# Shaping a nanobody against a tetratricopeptide repeat 32-like protein

Target, tetratricopeptide repeat 32-like from Malacalcyonacea: MATATPISVEEFSLLEKEAKNLMTNGEVEKAETLYTNFIERTQETTSDRKFLALATNNRGHLRYLTVDFYGAIQDYTAAIELDPSLAVSYYNRGQIHYRMGRFKLAIDDLERALEVDPNFTDAQDNLRQARKDFAT

Starting nanobody: QVQLQESGGGLVQAGGSLRLSCAASGTFGRIEFFGWYRQAPGKERELVAGIKSKGNTVYADSVKSRFTISRDNAKNTVYLQMNSLKPEDTAVYYCAAVLYDLPGVLYWGQGTQVTVSS

Folding the sequences together gives this model.
Amino acid sequence: MATATPISVEEFSLLEKEAKNLMTNGEVEKAETLYTNFIERTQETTSDRKFLALATNNRGHLRYLTVDFYGAIQDYTAAIELDPSLAVSYYNRGQIHYRMGRFKLAIDDLERALEVDPNFTDAQDNLRQARKDFAT
Amino acid sequence: QVQLQESGGGLVQAGGSLRLSCAASGTFGRIEFFGWYRQAPGKERELVAGIKSKGNTVYADSVKSRFTISRDNAKNTVYLQMNSLKPEDTAVYYCAAVLYDLPGVLYWGQGTQVTVSS
Repeated sequence: MATATPISVEEFSLLEKEAKNLMTNGEVEKAETLYTNFIERTQETTSDRKFLALATNNRGHLRYLTVDFYGAIQDYTAAIELDPSLAVSYYNRGQIHYRMGRFKLAIDDLERALEVDPNFTDAQDNLRQARKDFAT
Repeated sequence: QVQLQESGGGLVQAGGSLRLSCAASGTFGRIEFFGWYRQAPGKERELVAGIKSKGNTVYADSVKSRFTISRDNAKNTVYLQMNSLKPEDTAVYYCAAVLYDLPGVLYWGQGTQVTVSS
């Protein structure tokens, strides 16, 4: 029987710090592996959905940075399913859709980000740009 | 502002090759990302290939192994080598760029027609 240990803010902060250090050293693949290992071990408890969603979103961002757009979209989608209130994941998926020229899908996601957080300035700006490009 | 100029489009027989070029000019900071996109009549625009300043690339599945994107950072120019062309590749091809300091904005070229005859 595995003991379900809640993930603390301090433990997650250490994970993020380690991932950032790996990225600073150019070791993006190791940073991705770090999050993958966390996600796999955390999925077994399911009680840590918020940190699981954040870790999944953060892995998606690493995949975006290495231009693995399809992998990034999968991670952002999974993060949204884990925590539908995580506005940044809608914004991130919308931004990738926009970058891929998928303007309608980008608009849908950016509107959802603003439904969750109406003060999300970057989503407001990107939505305006996506609508402009869609109409062109 | 950045302006993009595509060249290299035209008419080619199936199985043939074309090389597209896109040069950026004007006043701008560093270009972080170049993309080649295409839009066939009645279809939505789609990313064909993309490349970051650090060299990472992405390709649409439909063109993987046939198309190669590359860039010359010193000339602010992106290229698309298109081999083994098929009639399904017929489209207007657009170059777009993302500036390092404005990651949410695509700057578009005017497009160049590629027509692949059977």

The site is mostly helical. Binder CDR2 meets target L65, T66 and V67, while binder F33, Y37 and L47 cover target F69, R99 and M100. CDR3 runs past target Y98, R99 and Q129. Numbering is sequential along each chain, not by an antibody scheme.

All structures and binding changes here are computed, and none is measured in the lab. Each step modifies the reference, the best design so far.

## The CDR2 and CDR3 contacts

Step 1. Together, N56H and G104D greatly weaken predicted binding. In CDR2, histidine lies against target T66 and V67 as asparagine does. In CDR3, aspartate turns glycine's glancing contacts into a hydrogen bond with target Q95 and packing against N126. These contacts do not explain the loss.

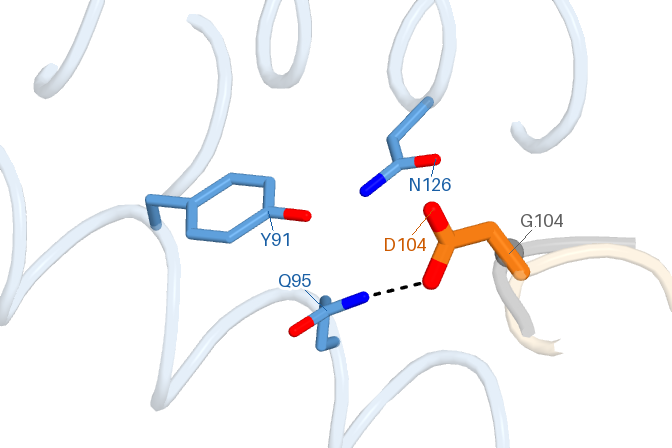
G104D beside target Y91, Q95 and N126, with the old residue gray, the new one orange and target residues blue. These views use one predicted model apiece and draw its polar contacts as dashes; a bond that most other predictions lack is treated as absent in the text.

Step 2. With L106F, modelled binding weakens sharply. This CDR3 leucine rests on target Y98 and R99, and its backbone hydrogen-bonds to Y98. The variant cannot be placed reliably, perhaps because the ring is too bulky.

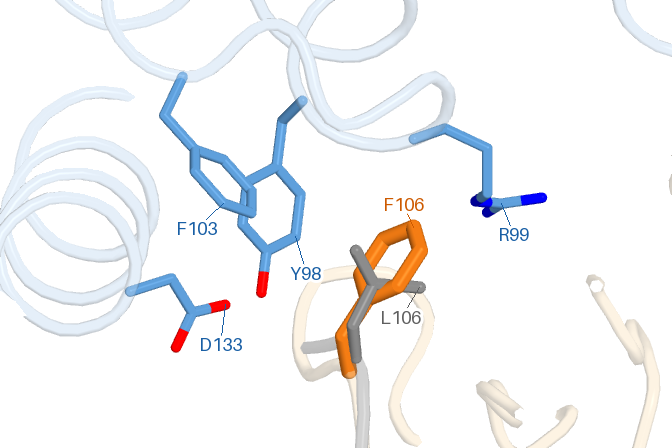
L106F laid onto the earlier pose, with target Y98, R99, F103 and D133.

Step 3. P103D is predicted to leave the binder holding the target about as tightly. Aspartate keeps the CDR3 backbone hydrogen bond to target R99 and adds a bond to target Y64, which binder L102 now also engages. Binder W108 loses its bond to target D133, possibly offsetting these gains. The reference stays.

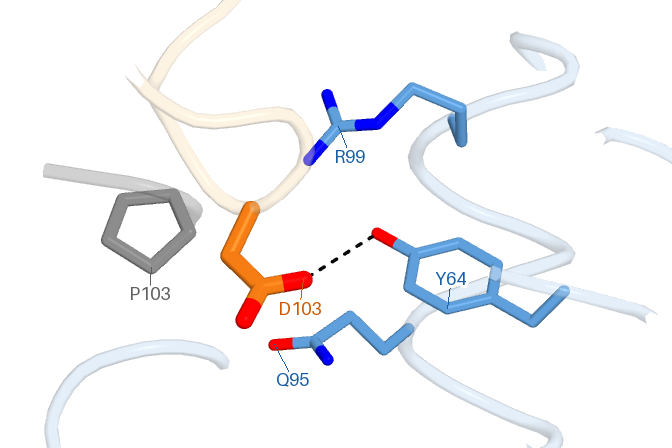
P103D with target Y64, Q95 and R99.

Step 4. Following V58L and P103L, the nanobody is expected to bind far less tightly. In the reference, V58 of CDR2 touches target V67 and F69, and the P103 backbone bonds to target R99. The variant has no dependable pose to show which replacement is responsible.

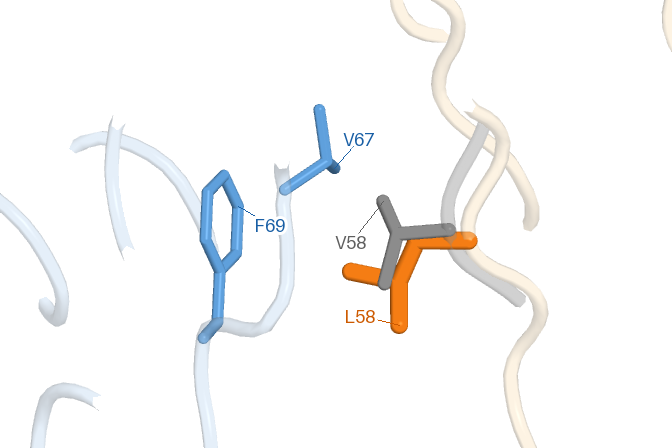
V58L with target V67 and F69.

Step 5. Introduced into the reference, N56Y and T57V produce a gain in computed binding. Tyrosine keeps the packing on target T66 and V67, and position 57 still only grazes V67. Elsewhere, binder E32 gains a salt bridge to target R99 and binder V58 reaches target Y70, while binder L106 loses its packing on R99 and W108 its bond to target D133. The broad ring may cover the threonine and valine methyl groups better. Both replacements carry forward.

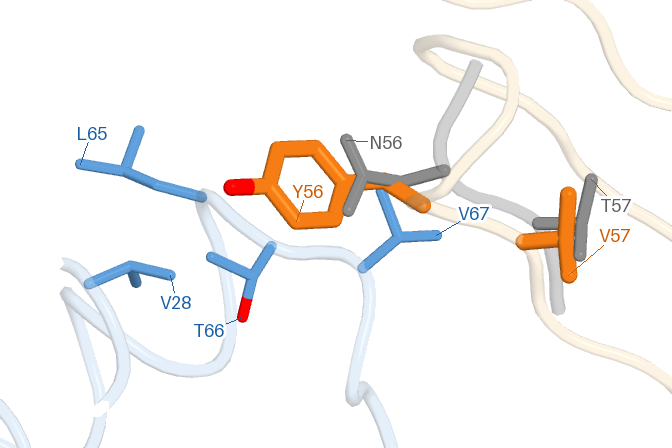
N56Y and T57V with target V28, L65, T66 and V67.

## Around target V67, F69 and Y98

Step 6. F33W likely disfavors complex formation, by a large predicted margin. The CDR1 phenylalanine spans target F69 and R99, whereas tryptophan keeps only F69. The pose shifts, separating binder Y37 from target G101 and binder V58 from F69, and breaking the backbone bond between binder L47 and target M100. The larger ring seems to pry its neighbors loose.

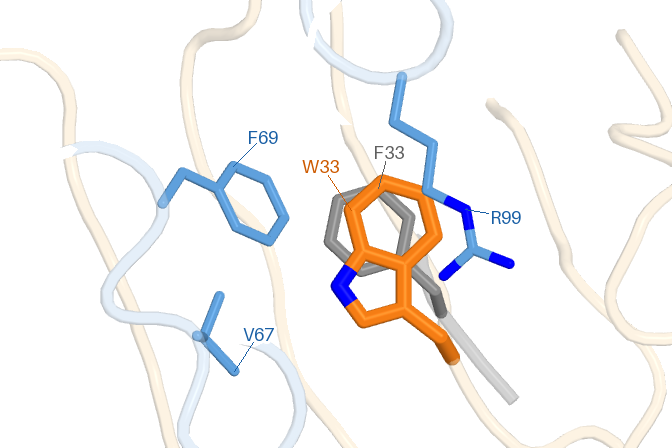
F33W with target V67, F69 and R99.

Step 7. L106I severely weakens modelled binding. Leucine supplies packing and a backbone bond to target Y98, but isoleucine yields no trustworthy complex. The two are the same size and differ in branching, which suggests that shape matters here.

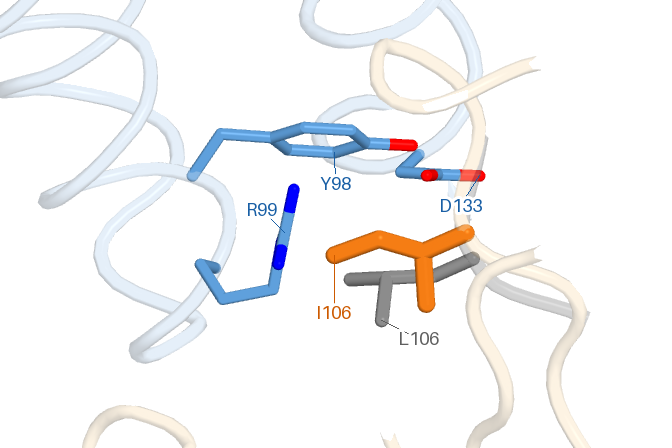
L106I with target Y98, R99 and D133.

Step 8. With K52P, predicted binding falls steeply. The CDR2 lysine hydrogen-bonds to the backbone of target L65 and lies along V67. Proline cannot donate that bond and may distort the loop, though the variant's placement is too uncertain to tell.

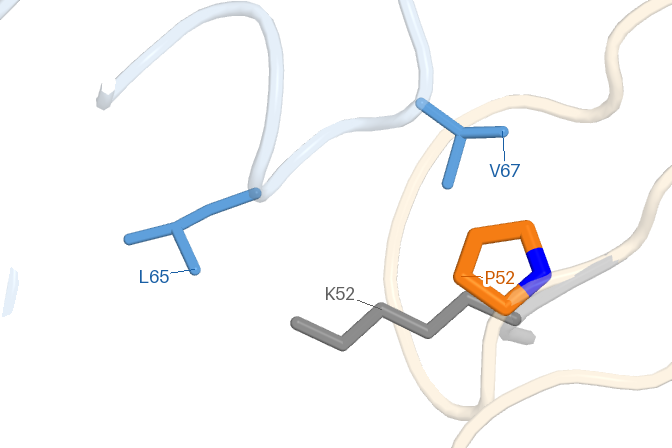
K52P laid onto the earlier pose, with target L65 and V67.

## The flanks at target Q95 and T66

Step 9. G104N is predicted to leave the binder gripping more tightly. Glycine only brushes target Y98, N126 and Q129, while asparagine hydrogen-bonds to target Q95 and rests against N126. Aspartate makes the same contacts in step 1, so a neutral amide may be easier to bury, although N56H clouds that comparison. G104N joins the reference.

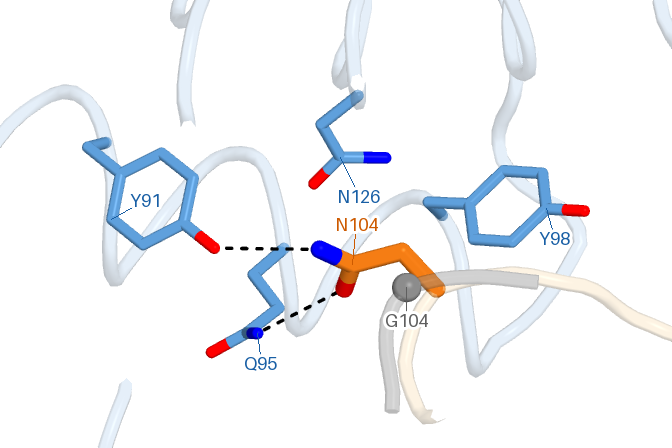
G104N with target Y91, Q95, Y98 and N126.

Step 10. Following Y56N and P103L, the nanobody is expected to bind less tightly. Position 56 still meets target T66 and V67, and leucine preserves the backbone bond to target R99. Binder E44 even gains a salt bridge to target K104. Losing the tyrosine's surface is a plausible cost, but this pair does not isolate it.

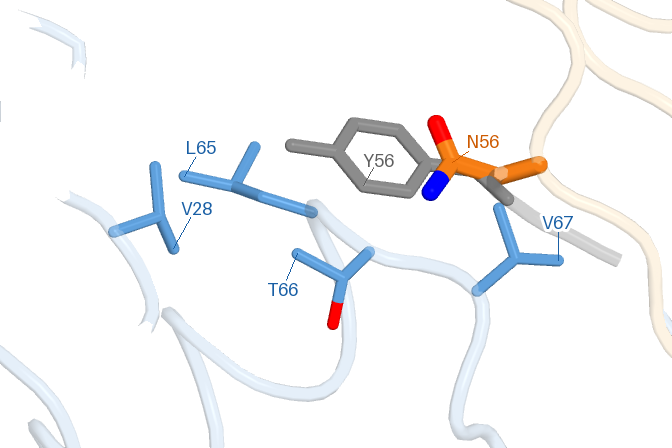
Y56N with target V28, L65, T66 and V67.

Step 11. Introduced into the reference, Y56L and L106Y produce a large loss in computed binding. The reference residues contact target T66 and V67, and target Y98, respectively. No credible pose emerges, as with both earlier replacements of L106, so L106Y may be enough to explain it.

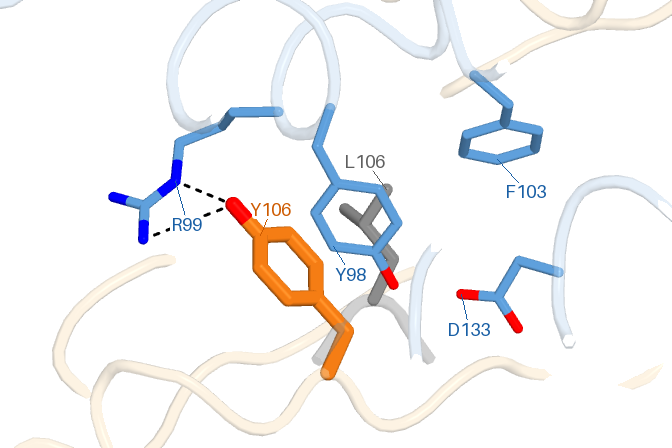
L106Y with target Y98, R99, F103 and D133.

Step 12. P103G likely leaves modelled complex formation about unaffected. Glycine gives up the backbone bond to target R99. Binder N104 leaves target N126 but gains bonds to R99 and the target Q95 backbone, plus contact with target Y98. The neighbor appears to compensate, and the reference keeps proline.

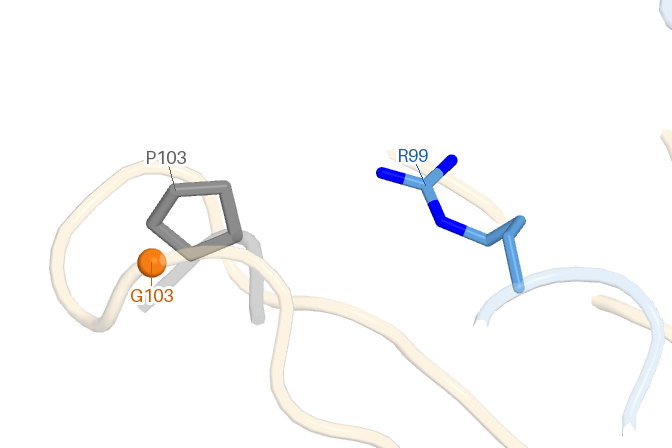
P103G with target R99.

## The target V67 loop and its surroundings

Step 13. K52F greatly weakens predicted binding. Phenylalanine retains target V67 and reaches F69, but cannot hydrogen-bond to the target L65 backbone. Binder F33 and L47 come off F69 and binder V58 off target Y70, although binder W108 regains its bond to target D133. As with proline, the missing donor may matter, and the ring may also displace its neighbors.

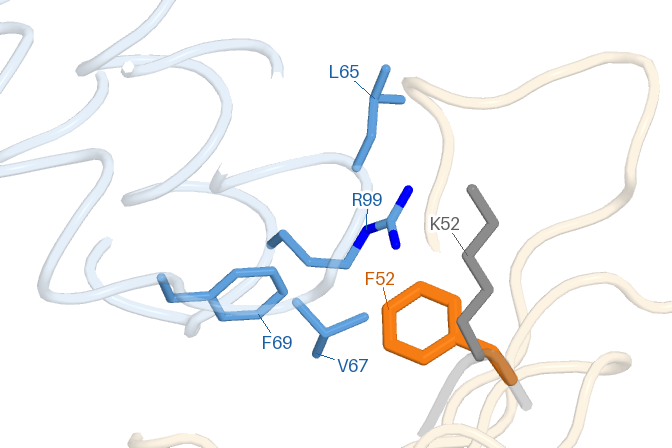
K52F with target L65, V67, F69 and R99.

Step 14. With Y56R and V105D, computed binding drops sharply. Arginine abandons target T66 and V67 and merely skims V28 and E29, while aspartate in CDR3 loses valine's contact with target Q129. The nanobody shifts, parting binder E32, F33 and Y37 from target R99, F69 and M100, respectively. Either new charge could be unsuited to a packing role.

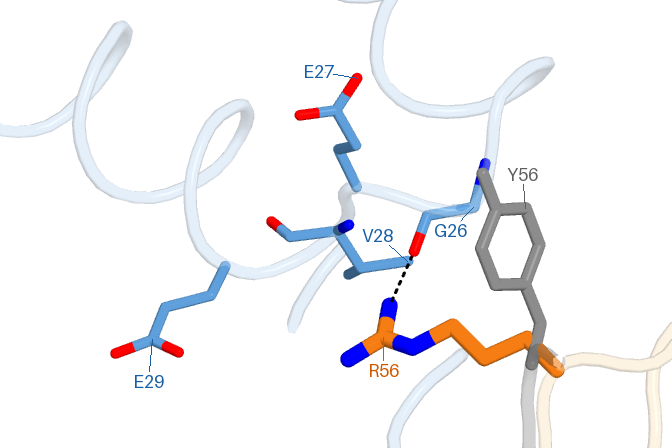
Y56R with target G26, E27, V28 and E29, the old binder laid onto the new pose.

Step 15. Y56N alone is predicted to leave the binder attached less tightly. Asparagine still touches target T66 and V67, but binder V58 loses target Y70. With V57 unchanged, this isolates a benefit of tyrosine and suggests that Y56N could account for step 10.

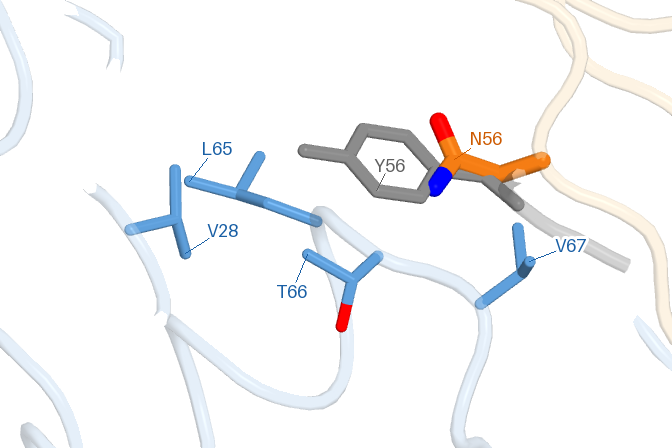
Y56N with target V28, L65, T66 and V67.

## From target R99 across to Y70

Step 16. Following E32Y and L106F, the nanobody is expected to bind much less tightly. Tyrosine removes the CDR1 charge that pairs with target R99, and phenylalanine replaces the leucine on target Y98. The complex has no reliable arrangement. L106F is already damaging alone, so the salt bridge's worth remains unknown.

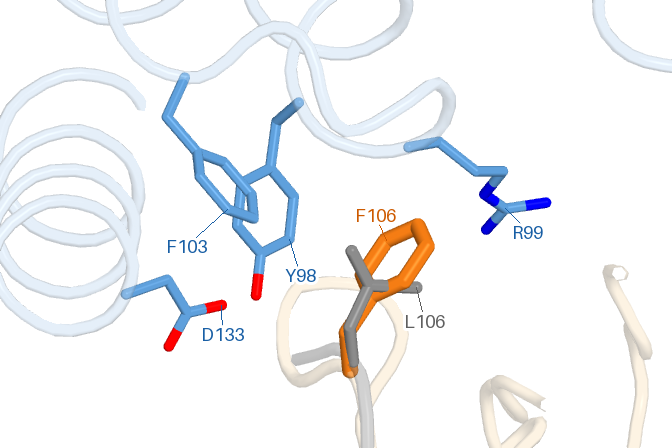
L106F laid onto the earlier pose, with target Y98, R99, F103 and D133.

Step 17. Introduced into the reference, K52W and N104Y produce a large loss in modelled binding. Bulky rings replace the side chains that hydrogen-bond to the target L65 backbone and Q95. Crowding or lost bonds at either site could be responsible, but the pose is too uncertain to say.

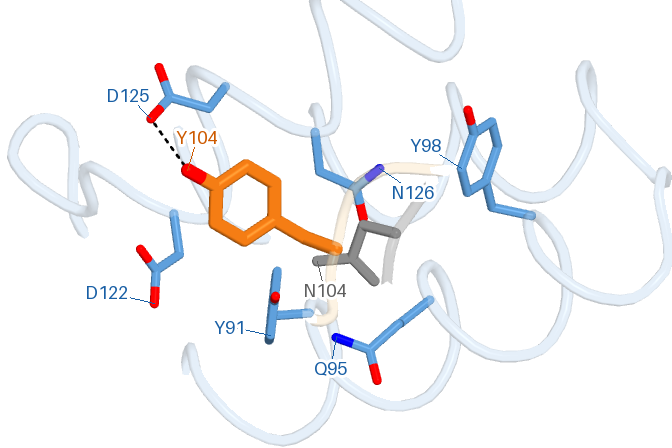
N104Y with target Y91, Q95, Y98, D122, D125 and N126.

Step 18. Y56G with V58F likely leaves predicted complex formation about the same. Glycine loses target T66 and scarcely reaches V67. Phenylalanine keeps valine's contacts with target V67, F69 and Y70 and adds M100, while binder D61 gains packing and a backbone bond to Y70. The new ring may make up for the lost one. Neither replacement is kept.

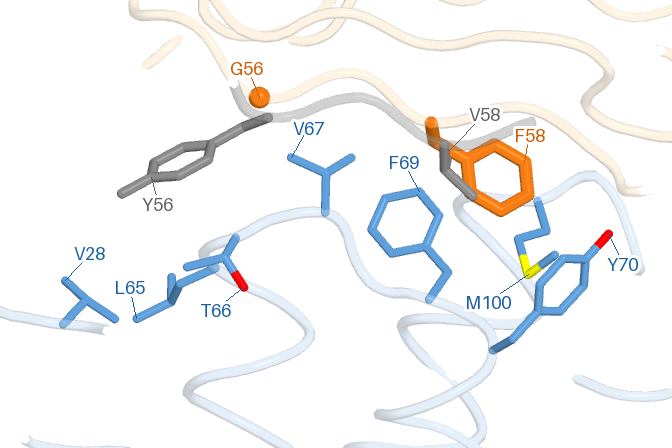
V58F and Y56G with target V28, L65, T66, V67, F69, Y70 and M100.

## The whole interface

The best design carries N56Y, T57V and G104N. Its interface is modelled with confidence, and its predicted binding is far better than that of the starting nanobody.

Final sequence: QVQLQESGGGLVQAGGSLRLSCAASGTFGRIEFFGWYRQAPGKERELVAGIKSKGYVVYADSVKSRFTISRDNAKNTVYLQMNSLKPEDTAVYYCAAVLYDLPNVLYWGQGTQVTVSS

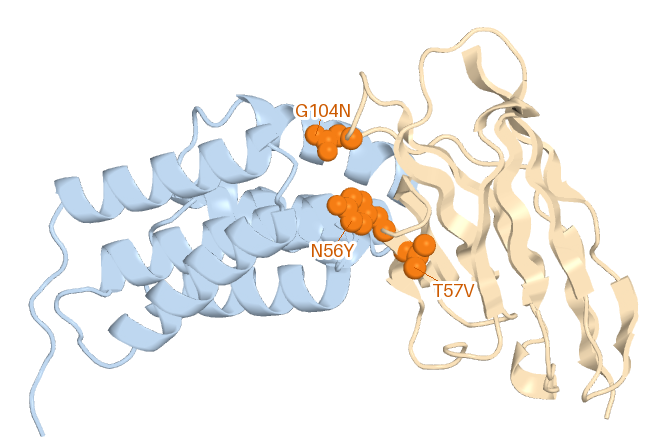
The final complex, with the target pale blue, the binder pale orange and side chains that differ from the start as orange spheres.

The predictions favor a closely fitted center, with binder F33, Y37 and L47 over target F69, R99 and M100, and binder L106 on target Y98. They prefer phenylalanine at 33, leucine at 106, and a lysine at 52 that can donate a hydrogen bond to the target L65 backbone. Binder E32 pairs with R99, though neither it nor the framework contacts are tested alone.

On the flanks, they favor tyrosine at binder position 56 over target T66 and V67, and a small neutral amide at binder position 104 facing target Q95. Phenylalanine at 58 with glycine at 56 does about as well, and position 103 tolerates aspartate or glycine.

They argue against a larger ring at 33, aromatic or beta-branched residues at 106, and proline or aromatics at 52. New charges at 56, 104 and 105 also fare poorly, but that evidence comes only from paired replacements.